# Side-chain changes in a minibinder against a PepSY-like protein

The target is a beta-lactamase-inhibitor-like PepSY-like domain-containing protein from Bacteroidales: MKKVVLMVLACSLAAGCATTPKSKYKSVNENEVPEKYTKDFHKRRADIEQVSWQMVDSNCYIASFKSNDNLVNMKFKNTAVETSWNVPMEYTPSNIVDYIKANYDGFKIEEVNIVEIRNKKTYRVDLAKKKETKLLEFDLMGEFIREVEL

The starting design is a helical minibinder of 92 residues: EPVELTPEEQKLYDEFMEYYKDENGDFDGEKFLDDFEKGGIDGLPEKFRELVTKEAFFNALFDYAFDNDLKLSDFFIIIALVANEVERRRRQ

In silico complex, binder last:
């Protein structure tokens, strides 16, 4: 781990400062979250005592927590639950970074996550340029899949 | 479409996990990375070299890490290193 971490860090030092994800949405107290979502979360993760909530909109809420140093997000919308794991920039495949530099001039990478939808995991990469945002999807080998419609 | 190991790939995956198992029965990421340092994918035992280039392998490895509540940063490193090596070989 130590020598590999140094190698990966050296390769990604120029990539910048995506070491601390920023909150994109309004933080809310758990008592402000629809009970159907808080009950579902605690049923799925009874082991988690410390959770933060964010409101995306009136029907979509995100639970954020740490589990064994992993930053995990669970997005609740109606009956759908999407799990994601924040990936520090230094651990992001270089072909993803290179693709964005080549095809999305002027956009900055704001956040990289692995997301699981229907047993498939992909990278989802949030980009920003001034007030414009984009969400890109890549497979686990770093190959571009699509621009996700927001 | 779901990305799953074939029955043949599942057998190789099980052998991979057994080969890279430490004394406690946990995945030995350092042993894997030590082998990888020898020559990238070519540093691995020959029978695993094609397996580790498959997306289904990484789905399975991530599921293992997540289901066992392991520190995922070690697995992010492995995924990134192998993906970078596959891309380098494709460009040659």
């Amino acid at each position: 781990m130590k020598k590999v971490v140094l190698m990966v860090l050296a390769c990604s030092l120029a990539a910048g400062c995506a070491t601390t994800p920023k909150s994109k949405y309004k933080s809310v107290n758990e008592n402000e979250v629809p009970e159907k979502y808080t009950k579902d979360f605690h049923k799925r993760r009874a082991d988690i005592e410390q959770v933060s909530w964010q409101m995306v909109d009136s029907n979509c809420y995100i639970a954020s927590f740490k589990s064994n140093d992993n930053l995990v997000n669970m997005k609740f919308k109606n009956t759908a639950v999407e799990t994601s794991w924040n990936v520090p920039m230094e651990y992001t495949p270089s072909n993803i970074v290179d693709y964005i530099k080549a095809n999305y001039d002027g956009f900055k990478i704001e956040e990289v996550n692995i997301v699981e939808i229907r047993n498939k995991k992909t990278y989802r990469v949030d980009l920003a340029k001034k007030k414009e945002t984009k969400l890109l999807e890549f497979d686990l080998m770093g190959e571009f899949i699509r621009e996700v419609e927001l | 479409e779901p990305v799953e190991l074939t029955p043949e790939e599942q057998k190789l995956y099980d052998e991979f996990m057994e080969y890279y198992k430490d004394e406690n029965g946990d995945f030995d990421g350092e042993k894997f990375l030590d082998d990888f340092e020898k020559g990238g994918i070519d540093g691995l035992p020959e029978k695993f070299r094609e397996l580790v280039t498959k997306e289904a392998f990484f789905n399975a490895l991530f599921d293992y890490a997540f289901d066992n509540d392991l520190k995922l940063s070690d697995f992010f490193i492995i995924i990134a290193l192998v993906a970078n090596e596959v891309e380098r070989r494709r460009r040659q």

The binder's fourth and fifth helices lie against a target surface that includes strand residues Trp85 and Ile114 and loop residues Tyr91, Pro93, Leu140 and Met141, with charged groups nearby. All structures and binding effects here are computed, not measured. Each variant is built on and compared with the parent sequence, the best design up to that point.

## V86A

Binder Val86, in the fifth helix, rests against target Met141. The change is predicted to impair binding. Alanine hardly reaches the methionine, so the likely cost is lost hydrophobic packing.

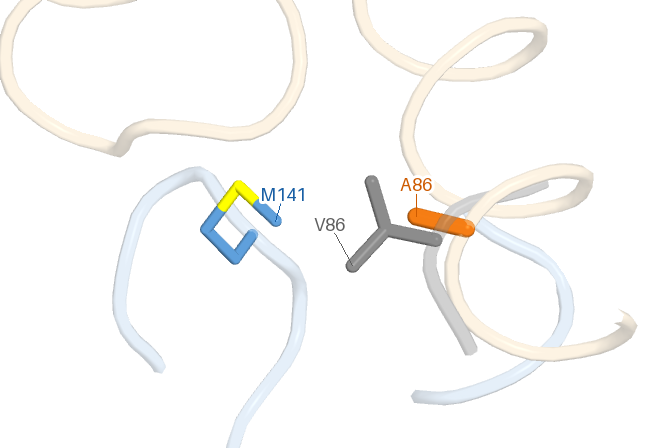
V86A beside Met141, with the old side chain gray, the new one orange and target residues blue. Throughout, dashed lines are the polar contacts of just the one model drawn; a bond that most other predictions lack is treated as absent in the text.

## D69Y/K71L/A80L

In a binder loop, Asp69 hydrogen-bonds to target Ser67 and Asn68, while Lys71 grazes target residues 68–70. Helical Ala80 touches the target's Pro93.

This variant scores far below the parent sequence. Tyr69 keeps the backbone bond to Asn68 but loses Ser67, Leu71 remains peripheral, and Leu80 adds contact with target Tyr91. Binder Phe62 also leaves target Trp85. These losses may matter, but no single change can be blamed.

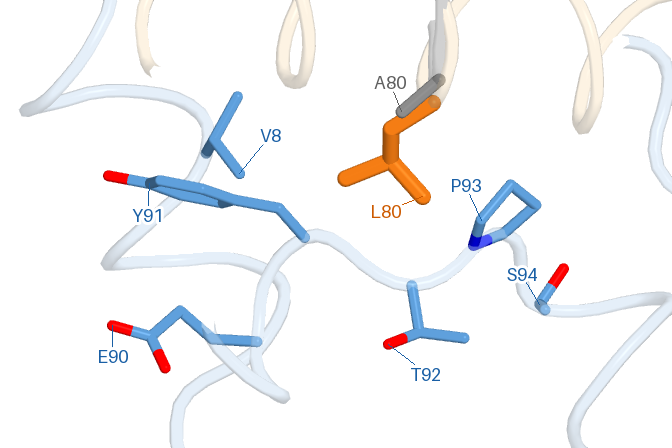
A80L near target Tyr91, Thr92 and Pro93.

## V3S/E55R/V86T

Binder Val3 touches target Lys120, Glu55 in the fourth helix sits near the like-charged target Asp139, and Val86 meets Met141.

The modelled interface deteriorates sharply. Arg55 forms salt bridges with target Asp139 and Glu143, and Thr86 still touches Met141, but Ser3 has no lasting contact and binder Phe62 again leaves Trp85. Better charge pairing apparently cannot offset the other disturbances.

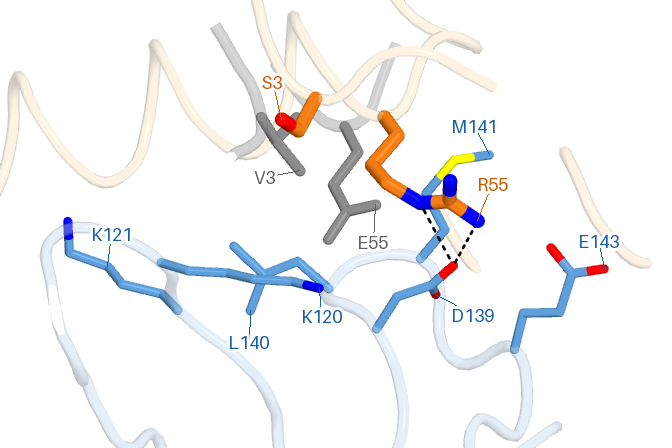
E55R and V3S with target Lys120, Asp139 and Glu143.

## E30D/F62H/F76L

Binder Glu30 touches target Met1. Phe62, in the fourth helix, lies against target Trp85, Ile114 and Lys121; Phe76, in the fifth, covers Val87, Pro88, Tyr91 and Ile114.

The result is expected to be a much weaker binder. Asp30 pairs with target Lys2, but His62 loses Trp85, and Leu76 loses Pro88 and Ile114. Poorer coverage of this hydrophobic surface is a plausible cause, though the changes are not separated.

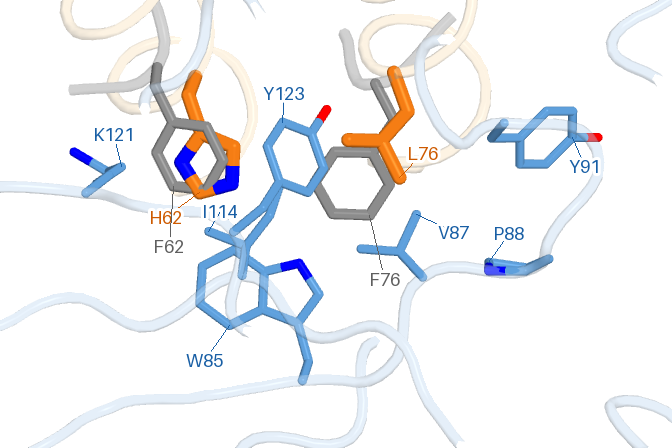
F76L and F62H among target Trp85, Pro88, Tyr91 and Ile114.

## F66W

Binder Phe66, late in the fourth helix, contacts target Trp85. Tryptophan here is predicted to improve binding. It keeps that contact and extends to target Phe65 and Val72. The larger ring probably buries more nonpolar surface, outweighing a lost backbone hydrogen bond from binder Leu70 and a lost salt bridge from binder Glu37. F66W enters the parent sequence.

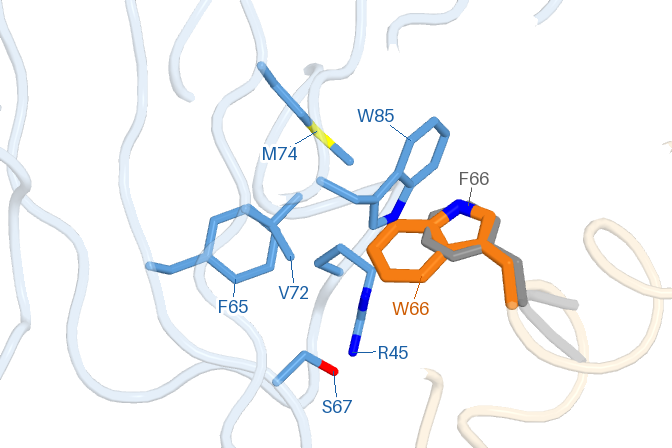
F66W beside target Phe65, Val72 and Trp85.

## I78M

Binder Ile78, in the fifth helix, has no persistent target contact. The variant ranks about level with the parent sequence. Methionine finds no partner either, which likely explains the tie, and Ile78 stays.

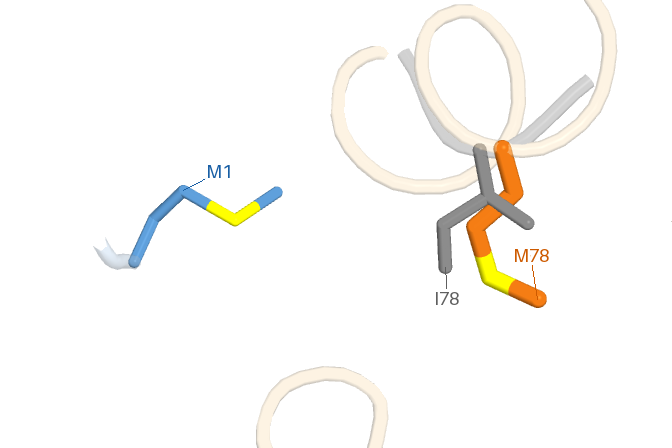
I78M with target Met1.

## E30R

Binder Glu30, in the second helix, now touches target Lys2. Reversing its charge leaves predicted binding essentially unchanged. Arg30 makes no regular contact, suggesting that this link to the target's N-terminus contributes little. The change is dropped.

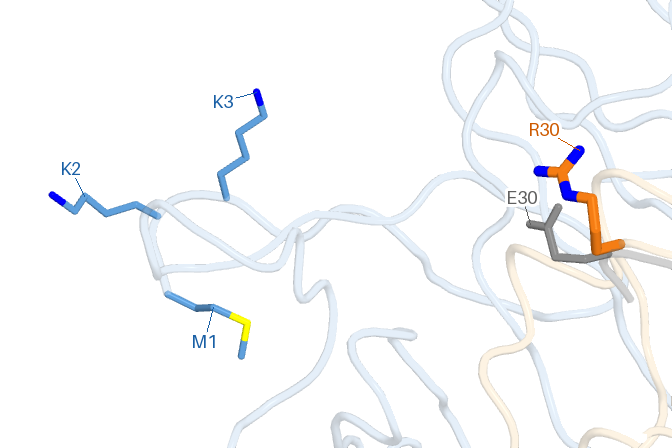
E30R near target Met1, Lys2 and Lys3.

## K71N/I77K/I79M

Binder Lys71 brushes target Asn68 and Asn70. In the fifth helix, Ile77 touches target Tyr91, and Ile79 only skims Tyr123 and Leu140.

The modelled interface improves. Asn71 hydrogen-bonds to the Asn68 backbone, Lys77 preserves the Tyr91 contact, and Met79 settles against Leu140. Binder Trp66 also gains target Ser67. A short amide suits a backbone partner, and flexible methionine can reach a nonpolar neighbor, so either might help. All three changes carry forward, with the credit undivided.

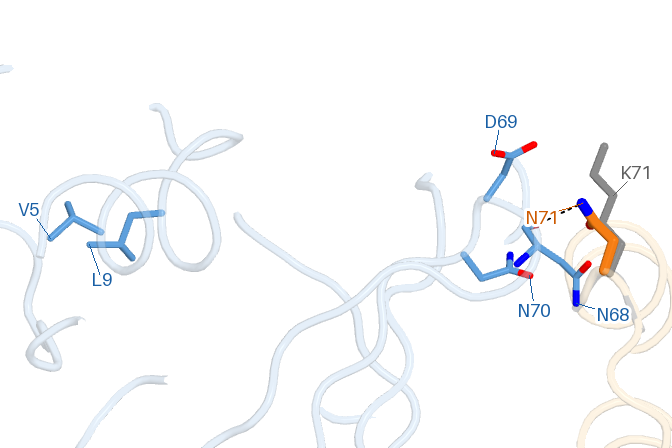
K71N beside target Asn68, Asp69 and Asn70.

## D63Y/F76L/R91H

Binder Asp63, in the fourth helix, forms a salt bridge with target Lys121 near the like-charged Glu116. Phe76 spans target Asn86, Val87, Pro88, Tyr91 and Ile114, while Arg91, near the binder's end, grazes target Asp98.

This combination ranks worse. Tyr63 trades the salt bridge for hydrogen bonds and packing with Glu116 and Lys121, His91 makes no stable contact, and Leu76 retains only Val87. Both variants containing F76L lose ground, which suggests the ring matters without isolating its effect.

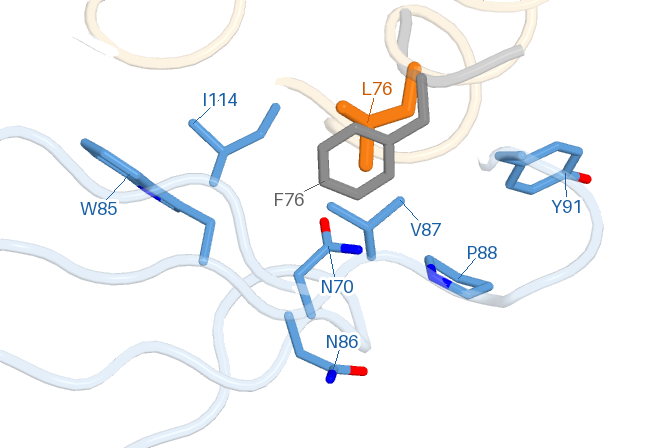
F76L among target Val87, Pro88, Tyr91 and Ile114.

## E1Y/K54L/A80F

Binder Glu1 and Lys54 only brush target Lys120 and Met141, respectively. Ala80 rests on target Tyr91 and Pro93.

The variant scores about the same and is not adopted. Tyr1 and Leu54 remain marginal. Phe80 adds target Thr92, while binder Val3 and Glu55 lose Lys120 and Ala83 loses Met141. Gains and losses may cancel. Since a large ring fits here, bulk alone is an unlikely explanation for the earlier A80L variant's decline.

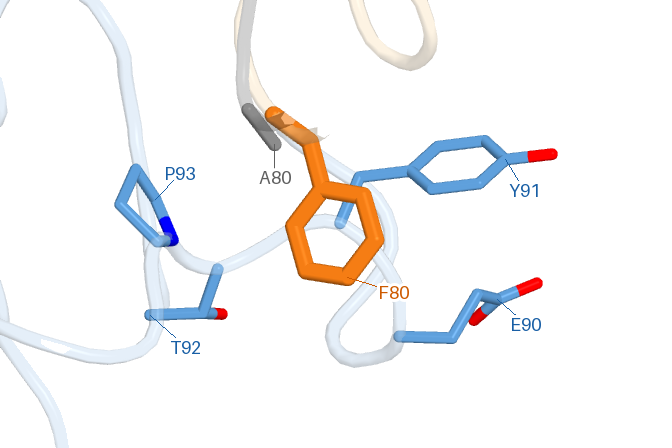
A80F beside target Tyr91, Thr92 and Pro93.

## F58W/W66K/D67G

In the binder's fourth helix, Phe58 meets target Leu140 and Met141, Trp66 covers Phe65, Ser67, Val72 and Trp85, and Asp67 has no regular partner.

These changes are expected to give a weaker binder. Trp58 keeps the same contacts, and Gly67 makes none. Lys66 gains a salt bridge to target Glu116 but approaches the like-charged Lys121, and retains only Trp85 of the old packing. Losing the large ring probably hurts, although glycine may also loosen the helix.

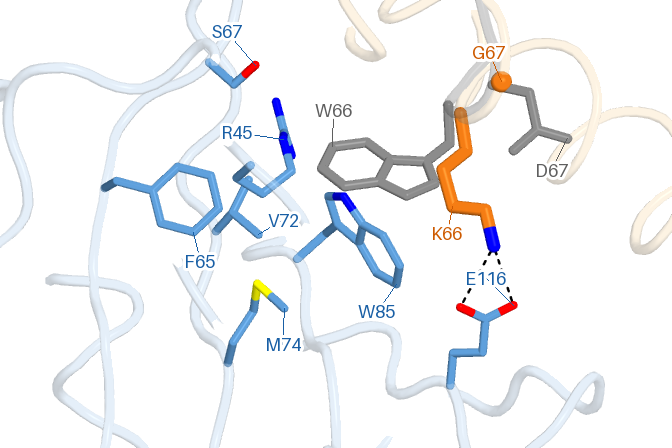
W66K and D67G with target Phe65, Val72, Trp85 and Glu116.

## S73Q

Binder Ser73, early in the fifth helix, touches target Tyr91. Predicted binding hardly shifts with glutamine. The longer side chain only skims target Asn70, Pro88 and Tyr91, apparently adding nothing useful, so serine stays.

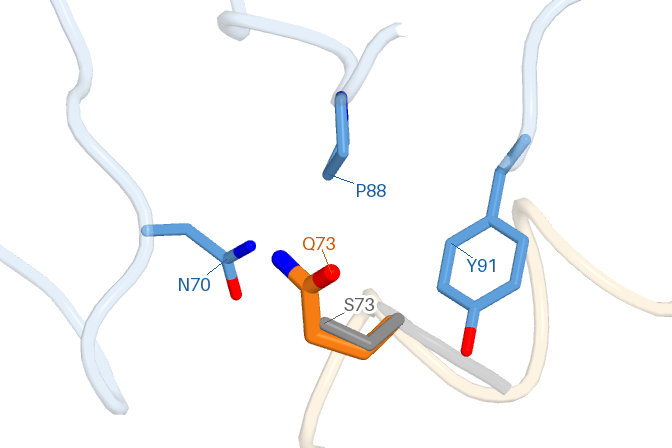
S73Q near target Asn70, Pro88 and Tyr91.

## D69E

Binder Asp69 now forms a salt bridge with target Arg45 and hydrogen bonds with Ser67 and Asn68, close to the like-charged Asp47. The variant ranks alongside the parent sequence and is set aside. Glu69 remains near Asp47 and keeps only the backbone bond to Asn68. The contacts do not explain why these losses cost so little.

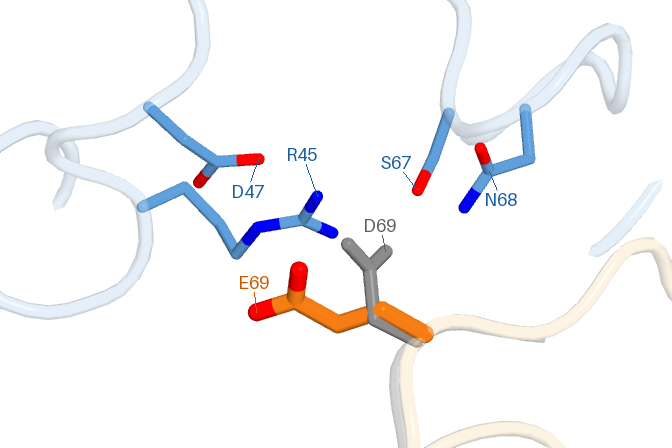
D69E among target Arg45, Asp47, Ser67 and Asn68.

## R91P

Binder Arg91 makes only glancing contact with target Asp98. With proline, the modelled interface is neither better nor worse. Pro91 has no lasting target contact, and a helix breaker probably disturbs little so near the chain's end. The parent sequence stands.

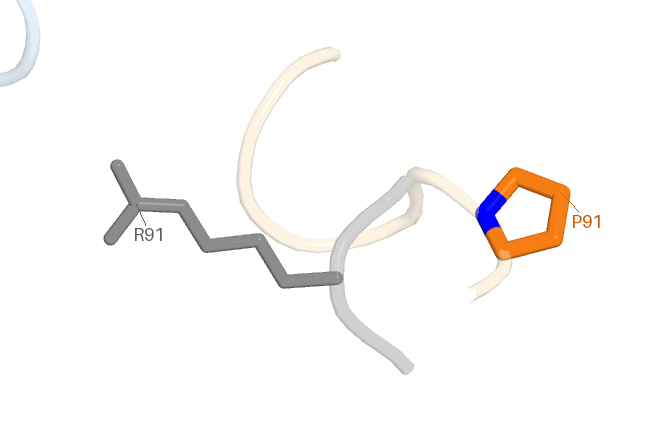
R91P, with the old binder laid onto the new pose and no target residue close enough to draw.

## W66Y

Binder Trp66 lies across target Phe65, Ser67, Val72 and Trp85. Tyrosine is predicted to impair binding. Like the original phenylalanine, it packs only against Trp85. This single change suggests that the reach of tryptophan's fused rings matters more than aromatic character alone.

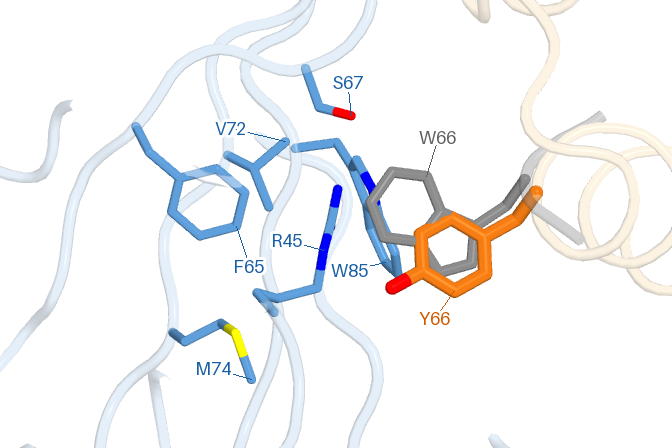
W66Y beside target Phe65, Ser67, Val72 and Trp85.

## What the target wants from a binder

The best design carries F66W/K71N/I77K/I79M and ranks far better than the start, with a confidently predicted interface: EPVELTPEEQKLYDEFMEYYKDENGDFDGEKFLDDFEKGGIDGLPEKFRELVTKEAFFNALFDYAWDNDLNLSDFFKIMALVANEVERRRRQ

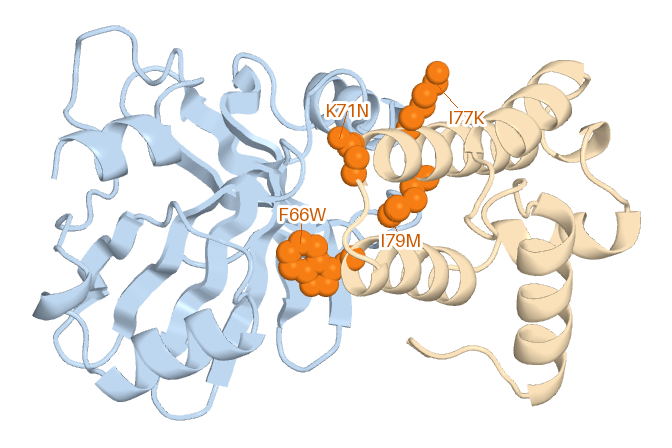
The final complex, with the target pale blue, the binder pale orange and the changed side chains as orange spheres.

The predictions favor broad nonpolar coverage. The clearest preferences are tryptophan at binder position 66, spanning target Phe65, Val72 and Trp85, and valine over alanine at 86, against Met141. Combined changes give less direct support for phenylalanine at binder positions 62 and 76, which cover the surface around target Trp85, Ile114 and Tyr91.

The predictions also favor the binder's Asn71, Lys77 and Met79 as a set, supplying an amide for the target's Asn68 backbone and side chains that pack against Tyr91 and Leu140. Changes at binder positions 30, 73, 78 and 91 can be tolerated but bring no computed gain.

The main things to avoid are shrinking the hydrophobic anchors and trading their packing for charge pairs: the variants that add a salt bridge at binder position 30, 55 or 66 while losing packing all rank worse.